The binder covered a patch of the FTP domain-containing protein made mostly of β-strands, with loops and a short stretch of helix at its margins.

Target sequence: MLLLLAGISAKLLAQDQKSPNHEERAKAVNVVRLINTAELWYNKGTTTKNGEIDAHGRYASWDELNNSGVLKTVQSQLAMVKDLQVSAKPEVIQGYHLDLLVSADGKSYSVALHDTRDGDGLFSVFSDQNGIIFLGSPL

The starting design, a 69-residue minibinder: MTRFRYEAIITAANLRRFIRQLREDNPEEAAKAEKEIEAMGLEDDELVYVTIDGENPRERIRFRLRRVR

The two are predicted to dock like this:
Amino acid sequence: MLLLLAGISAKLLAQDQKSPNHEERAKAVNVVRLINTAELWYNKGTTTKNGEIDAHGRYASWDELNNSGVLKTVQSQLAMVKDLQVSAKPEVIQGYHLDLLVSADGKSYSVALHDTRDGDGLFSVFSDQNGIIFLGSPL
Amino acid sequence: MTRFRYEAIITAANLRRFIRQLREDNPEEAAKAEKEIEAMGLEDDELVYVTIDGENPRERIRFRLRRVR
């Protein structure tokens, strides 16, 4: 379950210490957690305190996640993502661009958030349907 | 096209699952990673630092693994 894969990468982010970028980077990681959970619930369905989400049998595009309401449902159930303000635009949070790609058969996806500030992509967050979250720095 | 060094700290169990999925996409690199993790002798709940260079972790993988204490 992707919910059980929350955050050994959080240790790497905590090692980012008291960097002025730490809060923004932690937010980006939590956006990826939100997307991973939403994709799981969209694909496989789930039961929440407020009802059921039907299984779609495939992973969703960003537009489909937004239009289905599943993002809001995940936020209502998971405290760590509850207060995220996520835009439907490609800049899903300030300073980060989302690349969400779903395979043609709908059986896999990849998600990346790329830091767009100061000409740089100094930081990236990547995950896929396996739920492992990687933190990236440029080579 | 920017190349990144991707890092994670994950359990050995989760890393084995990721490597199993990787067999479908990149069997040669998955085989290398399997040998490396086997040689480390990790219990399922032990943590591993993983670094992977590339555009994303699934396409071009050079694993660097070490035990986390």
């Amino acid at each position: 379950m992707l919910l059980l894969l929350a955050g050994i990468s959080a240790k790497l982010l905590a090692q980012d210490q008291k960097s002025p970028n730490h809060e923004e980077r932690a937010k980006a990681v939590n956006v990826v957690r939100l997307i991973n959970t939403a994709e799981l619930w969209y694909n496989k369905g789930t039961t929440t305190k407020n009802g059921e989400i039907d299984a779609h049998g495939r992973y969703a595009s960003w537009d489909e996640l937004n239009n289905s309401g599943v993002l809001k449902t995940v936020q209502s159930q998971l405290a760590m993502v509850k207060d995220l303000q996520v835009s439907a635009k490609p800049e899903v949070i300030q300073g980060y661009h989302l690349d969400l790609l779903v395979s043609a058969d709908g059986k896999s996806y990849s998600v990346a958030l790329h830091d767009t500030r100061d000409g740089d992509g100094l930081f990236s967050v990547f995950s896929d349907q396996n739920g492992i979250i990687f933190l990236g720095s440029p080579l | 096209m920017t190349r990144f060094r991707y890092e994670a700290i994950i359990t050995a169990a989760n890393l084995r699952r990721f490597i199993r999925q990787l067999r479908e996409d990149n069997p040669e690199e998955a085989a290398k990673a399997e040998k490396e993790i086997e040689a480390m002798g990790l219990e399922d709940d032990e943590l591993v630092y993983v670094t992977i260079d590339g555009e994303n972790p699934r396409e071009r993988i050079r694993f660097r693994l070490r035990r986390v204490r």

The binder's first strand ran alongside the target's last, with backbone hydrogen bonds joining binder R3, R5 and E7 to target L139, S137 and L135. Binder F4 and Y6 laid their rings across the target's strands, while binder A8, F18, I52 and P57 gathered around target F134. In a loop, binder R58 formed a salt bridge with target D128.

All structures and effects on binding described here were computed, not measured. Each variant was made from the best design so far and compared with it.

The first variant, E7L/R17I/Q21L, was predicted to bind far worse than the starting design. Binder R17 had donated a hydrogen bond to the backbone of target N130, and binder Q21 had rested against the same residue. Isoleucine and leucine have no side-chain groups for hydrogen bonding, so they may have suited this polar loop poorly. The variant could not be placed reliably on the target, however, and no single edit could be blamed.

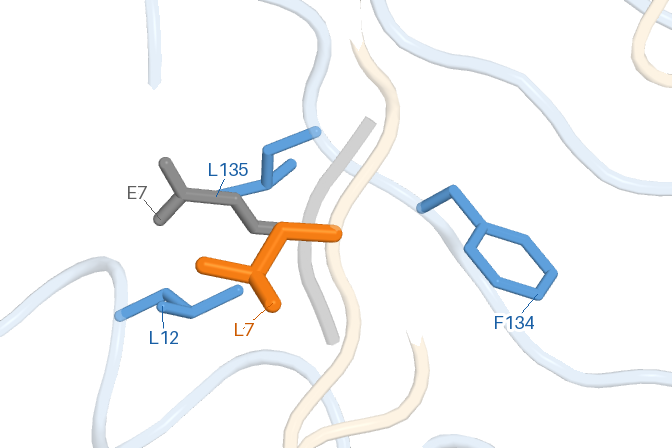
Binder edit E7L near target L12, F134 and L135, with the old side chain in gray, the new one in orange and target residues in blue. The close-ups each come from a single predicted structure, whose polar contacts are dashed; the discussion ignores those that don't recur across predictions.

Predicted binding also fell sharply with F4L/E7Y. The ring of binder F4 had spanned target G121, S124 and G136 through P138, a surface that the smaller, branched leucine would probably cover less well. Binder E7 had bonded through its backbone, which tyrosine could in principle still do. No dependable structure of the complex emerged to test either idea.

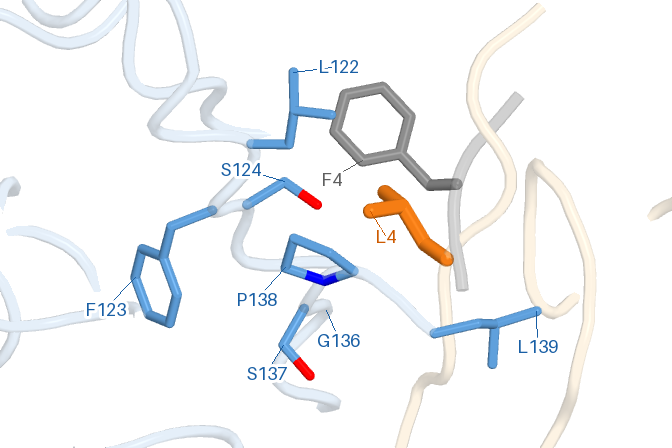
Binder edit F4L beside target S124, G136, S137 and P138.

With L47I/I52M, the design was predicted to bind about as well as before. Binder L47 had only grazed target I8 and K11, and isoleucine made no lasting contact, so there was little to lose. At binder position 52, methionine leaned on target F134 as isoleucine had, one hydrophobic side chain standing in for another. The starting design stayed in place.

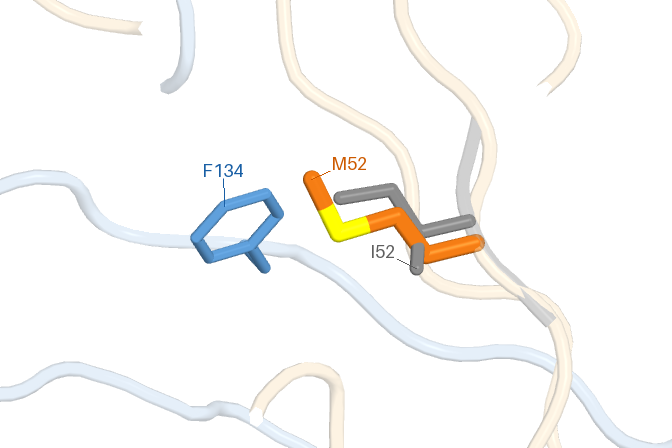
Binder edit I52M next to target F134.

Y6P/R58Y was predicted to bind much worse. Binder Y6 had lain against target S124, F126, F134 and G136. Proline lacks both that aromatic ring and a backbone NH, and it tends to disrupt strands. Tyrosine at binder position 58, being uncharged, could not replace the salt bridge to target D128. Either loss could have mattered, but the variant's position on the target was too uncertain to say more.

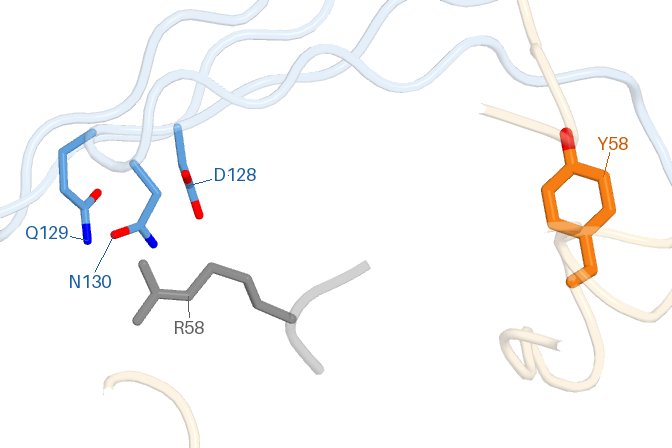
Binder edit R58Y near target D128, Q129 and N130, with the variant superimposed on the earlier design's pose.

The variant F4Y/Y6W was predicted to bind better, and it became the best design so far. Binder Y4 kept most of the phenylalanine's packing and added hydrogen bonds to target H114 and S124. Binder W6 kept all of the tyrosine's neighbors and also reached target V125 and L135. Small residues such as serine and glycine leave room for broad rings to lie close to a sheet, which may explain the gain, though the two edits' shares could not be separated.

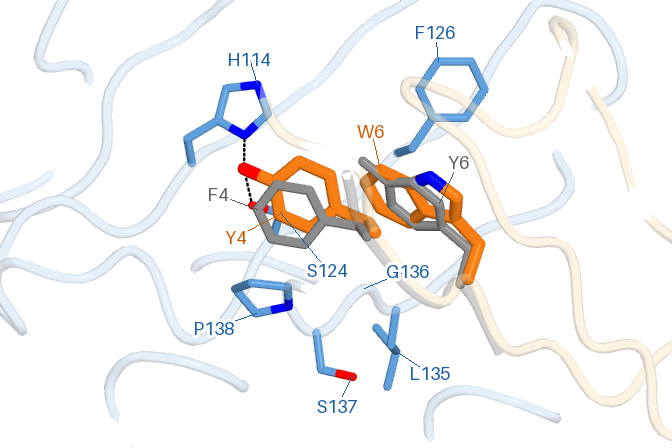
Binder edits F4Y/Y6W among target H114, S124, F126 and L135 through P138.

Adding R5Q/P57V to that design made predicted binding worse. Binder Q5 preserved the backbone bond to target S137 and the contact with L139, and binder V57 still touched target F126 and F134. Elsewhere, binder F18 left target F134 and met N130, while binder V68 picked up target K11. The edited residues' own contacts did not explain the decline, and neither edit was kept.

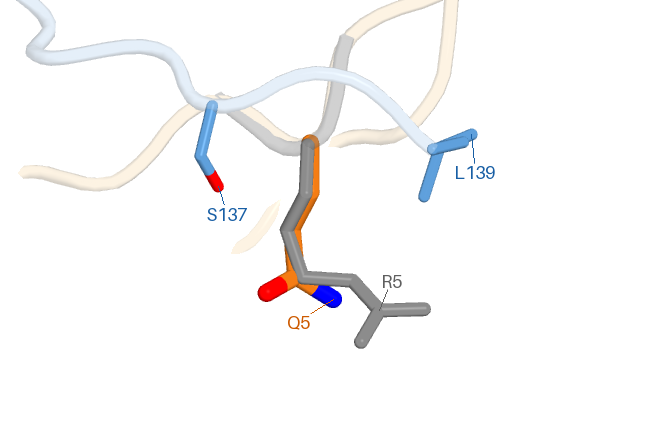
Binder edit R5Q alongside target S137 and L139.

A large drop in predicted binding followed A8L/I10F/F18H. All three new side chains touched target F134, but binder position 10 lost target I8, and position 18 lost target I132. Binder I52 also came away from F134, and the salt bridge from binder R58 broke. Two larger residues may have crowded an already filled cluster, while histidine made it more polar.

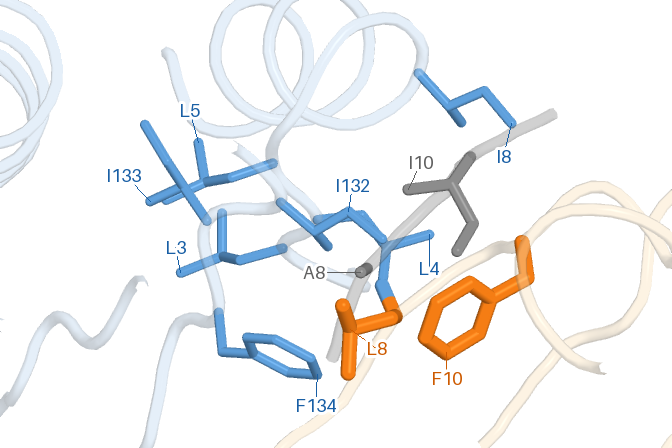
Binder edits A8L/I10F with target I8, I132, I133 and F134.

Y4L/R5A was predicted to bind worse than the best design so far. Leucine at binder position 4 reached only target G136 and S137, giving up P138 and the hydrogen bonds to H114 and S124. Binder A5 kept its backbone bond but no longer touched target L139, and binder R3 lost its backbone bond to that residue. The shorter side chains seem to have loosened this end of the strand pairing.

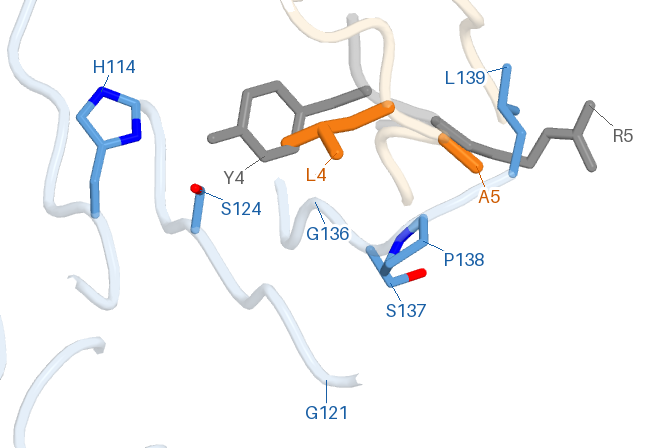
Binder edits Y4L/R5A facing target H114, S124 and G136 through L139.

The prediction for R3A/A8S/I52V was likewise for worse binding. Binder A3 held target L139 by the backbone alone, V52 fell short of target F134, and Y4 lost its hold on target H114. New hydrogen bonds did appear, from binder S8 to the backbone of target I133 and between the backbones of binder I9 and target S9. They apparently did not offset the losses, perhaps because polar groups must give up water to form such bonds.

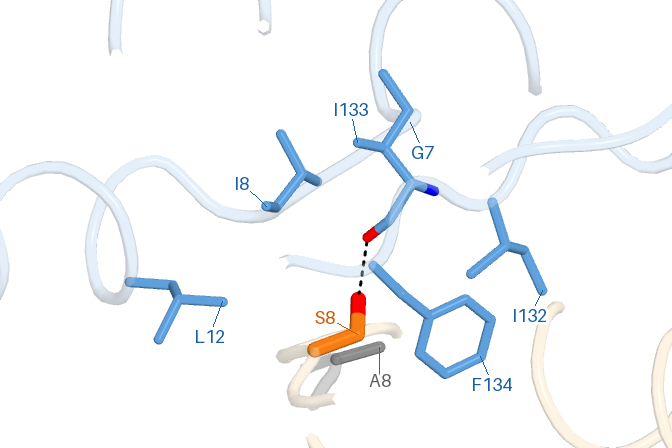
Binder edit A8S near target I132, I133 and F134.

R5W/A8G/N56D gave a design predicted to bind far worse. No trustworthy arrangement of the complex was found, so only the old contacts offered clues. Glycine removed the methyl group that binder A8 had set against target F134, and it is a poor strand former. The other edits put a bulky ring where the binder had met target L139 and a negative charge where it had met target F126. Any of these could have contributed.

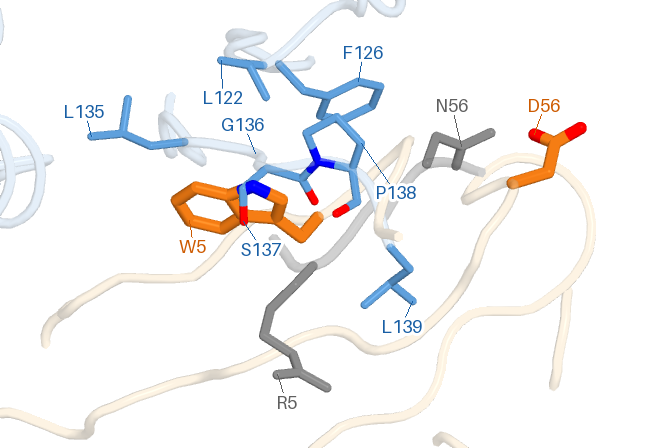
Binder edits R5W/N56D near target F126, S137 and L139, with the variant overlaid on the earlier design's pose.

E7K/N56S was predicted to bind better, and both edits were carried forward with F4Y/Y6W. Binder K7 retained the backbone bond to target L135, and binder S56 still touched target F126. Binder Y4 actually lost its hydrogen bond to target S124 and its contact with G136, so the contacts did not account for the gain. The charge reversal at position 7 or the smaller residue at 56 may have helped.

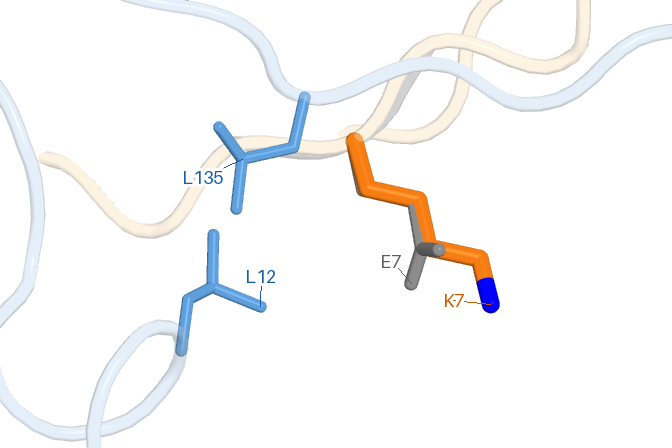
Binder edit E7K beside target L12 and L135.

On this new background, I9Y/I52F was predicted to bind worse. Binder Y9 stayed against K11 and L12 of the target's helix, left S9 and formed a hydrogen bond with target Q15. Binder F52 still met target F134. These contacts gave no clear cause, although aromatic rings may have been too bulky for spaces that isoleucine had filled.

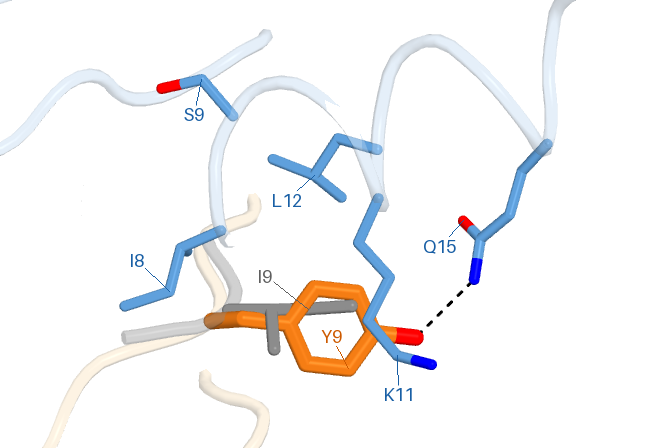
Binder edit I9Y with target S9, K11, L12 and Q15.

Much worse binding was predicted for Y4H/R5L. Binder H4 hydrogen-bonded to target S124 and lay over G136 through P138, but no longer reached H114. Binder L5 kept the arginine's contacts, while binder T2 gained target P138 and binder I9 lost target S9. As with leucine earlier, the result suggested that position 4 favored a larger ring, but the contact changes were modest for so large a drop, and R5L may have shared responsibility.

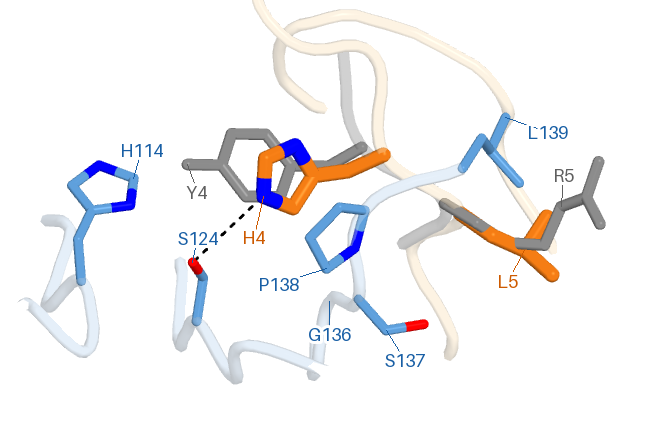
Binder edits Y4H/R5L opposite target H114, S124 and G136 through L139.

The variant R3L/I10T/Y49D was predicted to bind better and took over as the best design so far. Binder L3 kept the backbone bond to target L139 without packing against it, and T10 stayed on target I132. Binder Y49 had only brushed target Q15, and aspartate had no stable partner. Binder I9 lost target S9, but in the binder's helix N14 gained target I132 and F18 gained target D128. Threonine, branched like isoleucine but smaller, may have let that helix settle closer, though no variant tested it alone.

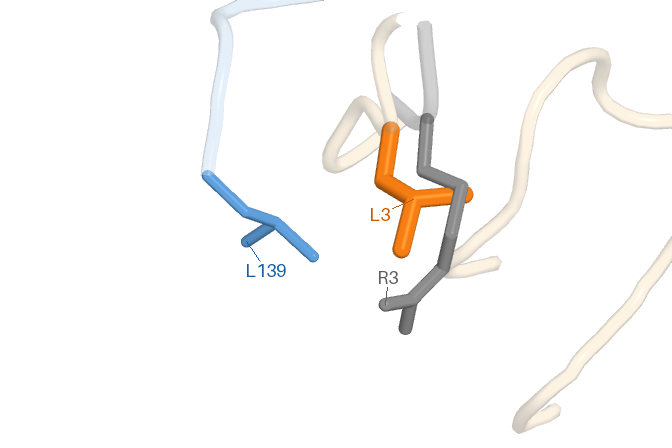
Binder edit R3L next to target L139.

With T2R/F18L, predicted binding became far worse. Binder F18 had bridged target D128, N130, I132 and F134, whereas leucine touched only I132. Binder R2 made firmer contact with target P138 than threonine had, and binder R17 gained a hydrogen bond to target N130. Losing the ring's broad coverage was the likelier cause, although the edits came together.

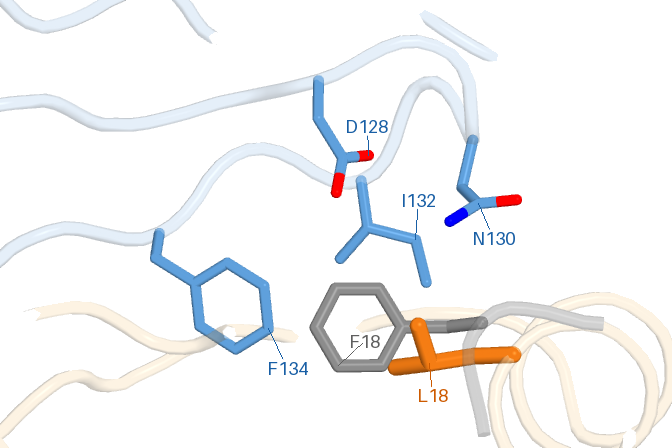
Binder edit F18L among target D128, N130, I132 and F134.

T2R/R58L/R64T was predicted to bind worse. Leucine at binder position 58 preserved contact with target F126 but could not form the salt bridge to D128. Binder R2 again met target P138, and position 64 had no regular contact before or after. Binder L3 and I9 gained packing against target L139 and I8, respectively, leaving the missing charge pair as a plausible reason for the decline.

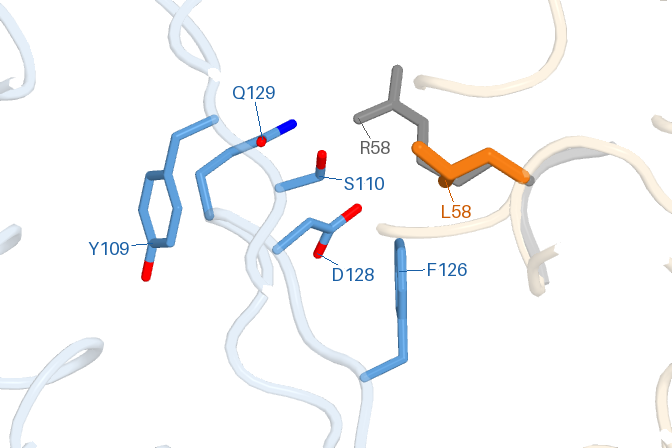
Binder edit R58L near target Y109, F126, D128 and Q129.

The best design overall carried R3L/F4Y/Y6W/E7K/I10T/Y49D/N56S. It was predicted to bind far better than the starting design, and its interface was modelled with confidence.

Final sequence: MTLYRWKAITTAANLRRFIRQLREDNPEEAAKAEKEIEAMGLEDDELVDVTIDGESPRERIRFRLRRVR

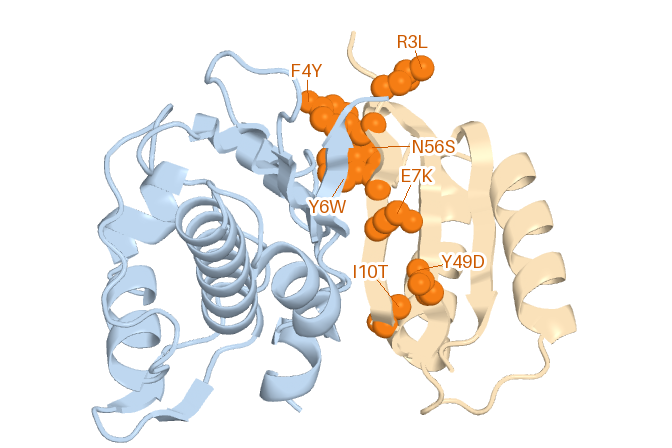
The whole final complex, with the target in pale blue, the binder in pale orange and side chains that differ from the start as orange spheres.

Against this target, the predictions favored a binder strand paired through positions 3, 5 and 7 with the backbone of target L139, S137 and L135. Between those positions they favored large aromatic side chains, with tyrosine at 4 and tryptophan at 6 the best pair tried. The hydrogen bonds of binder Y4 were absent from the final complex, so its ring may have mattered more than its hydroxyl. Every variant that replaced binder R5 fared worse, though always alongside other edits.

Around target F126, I132 and F134, the favored binder kept a closely fitted hydrophobic cluster: a small alanine at 8, phenylalanine at 18, isoleucine or methionine at 52 and proline at 57. At the rim it kept I9 against the target's helix, polar R17 and Q21 by target Q129 and N130, and a positive R58 opposite target D128. Binder L3, K7, T10, D49 and S56 were favored only as members of groups. The changes to avoid, as far as combined edits could show, were shrinking the rings at 4 and 18, putting proline or glycine in the pairing strand, adding bulk around target F134 and removing the charge that faced target D128.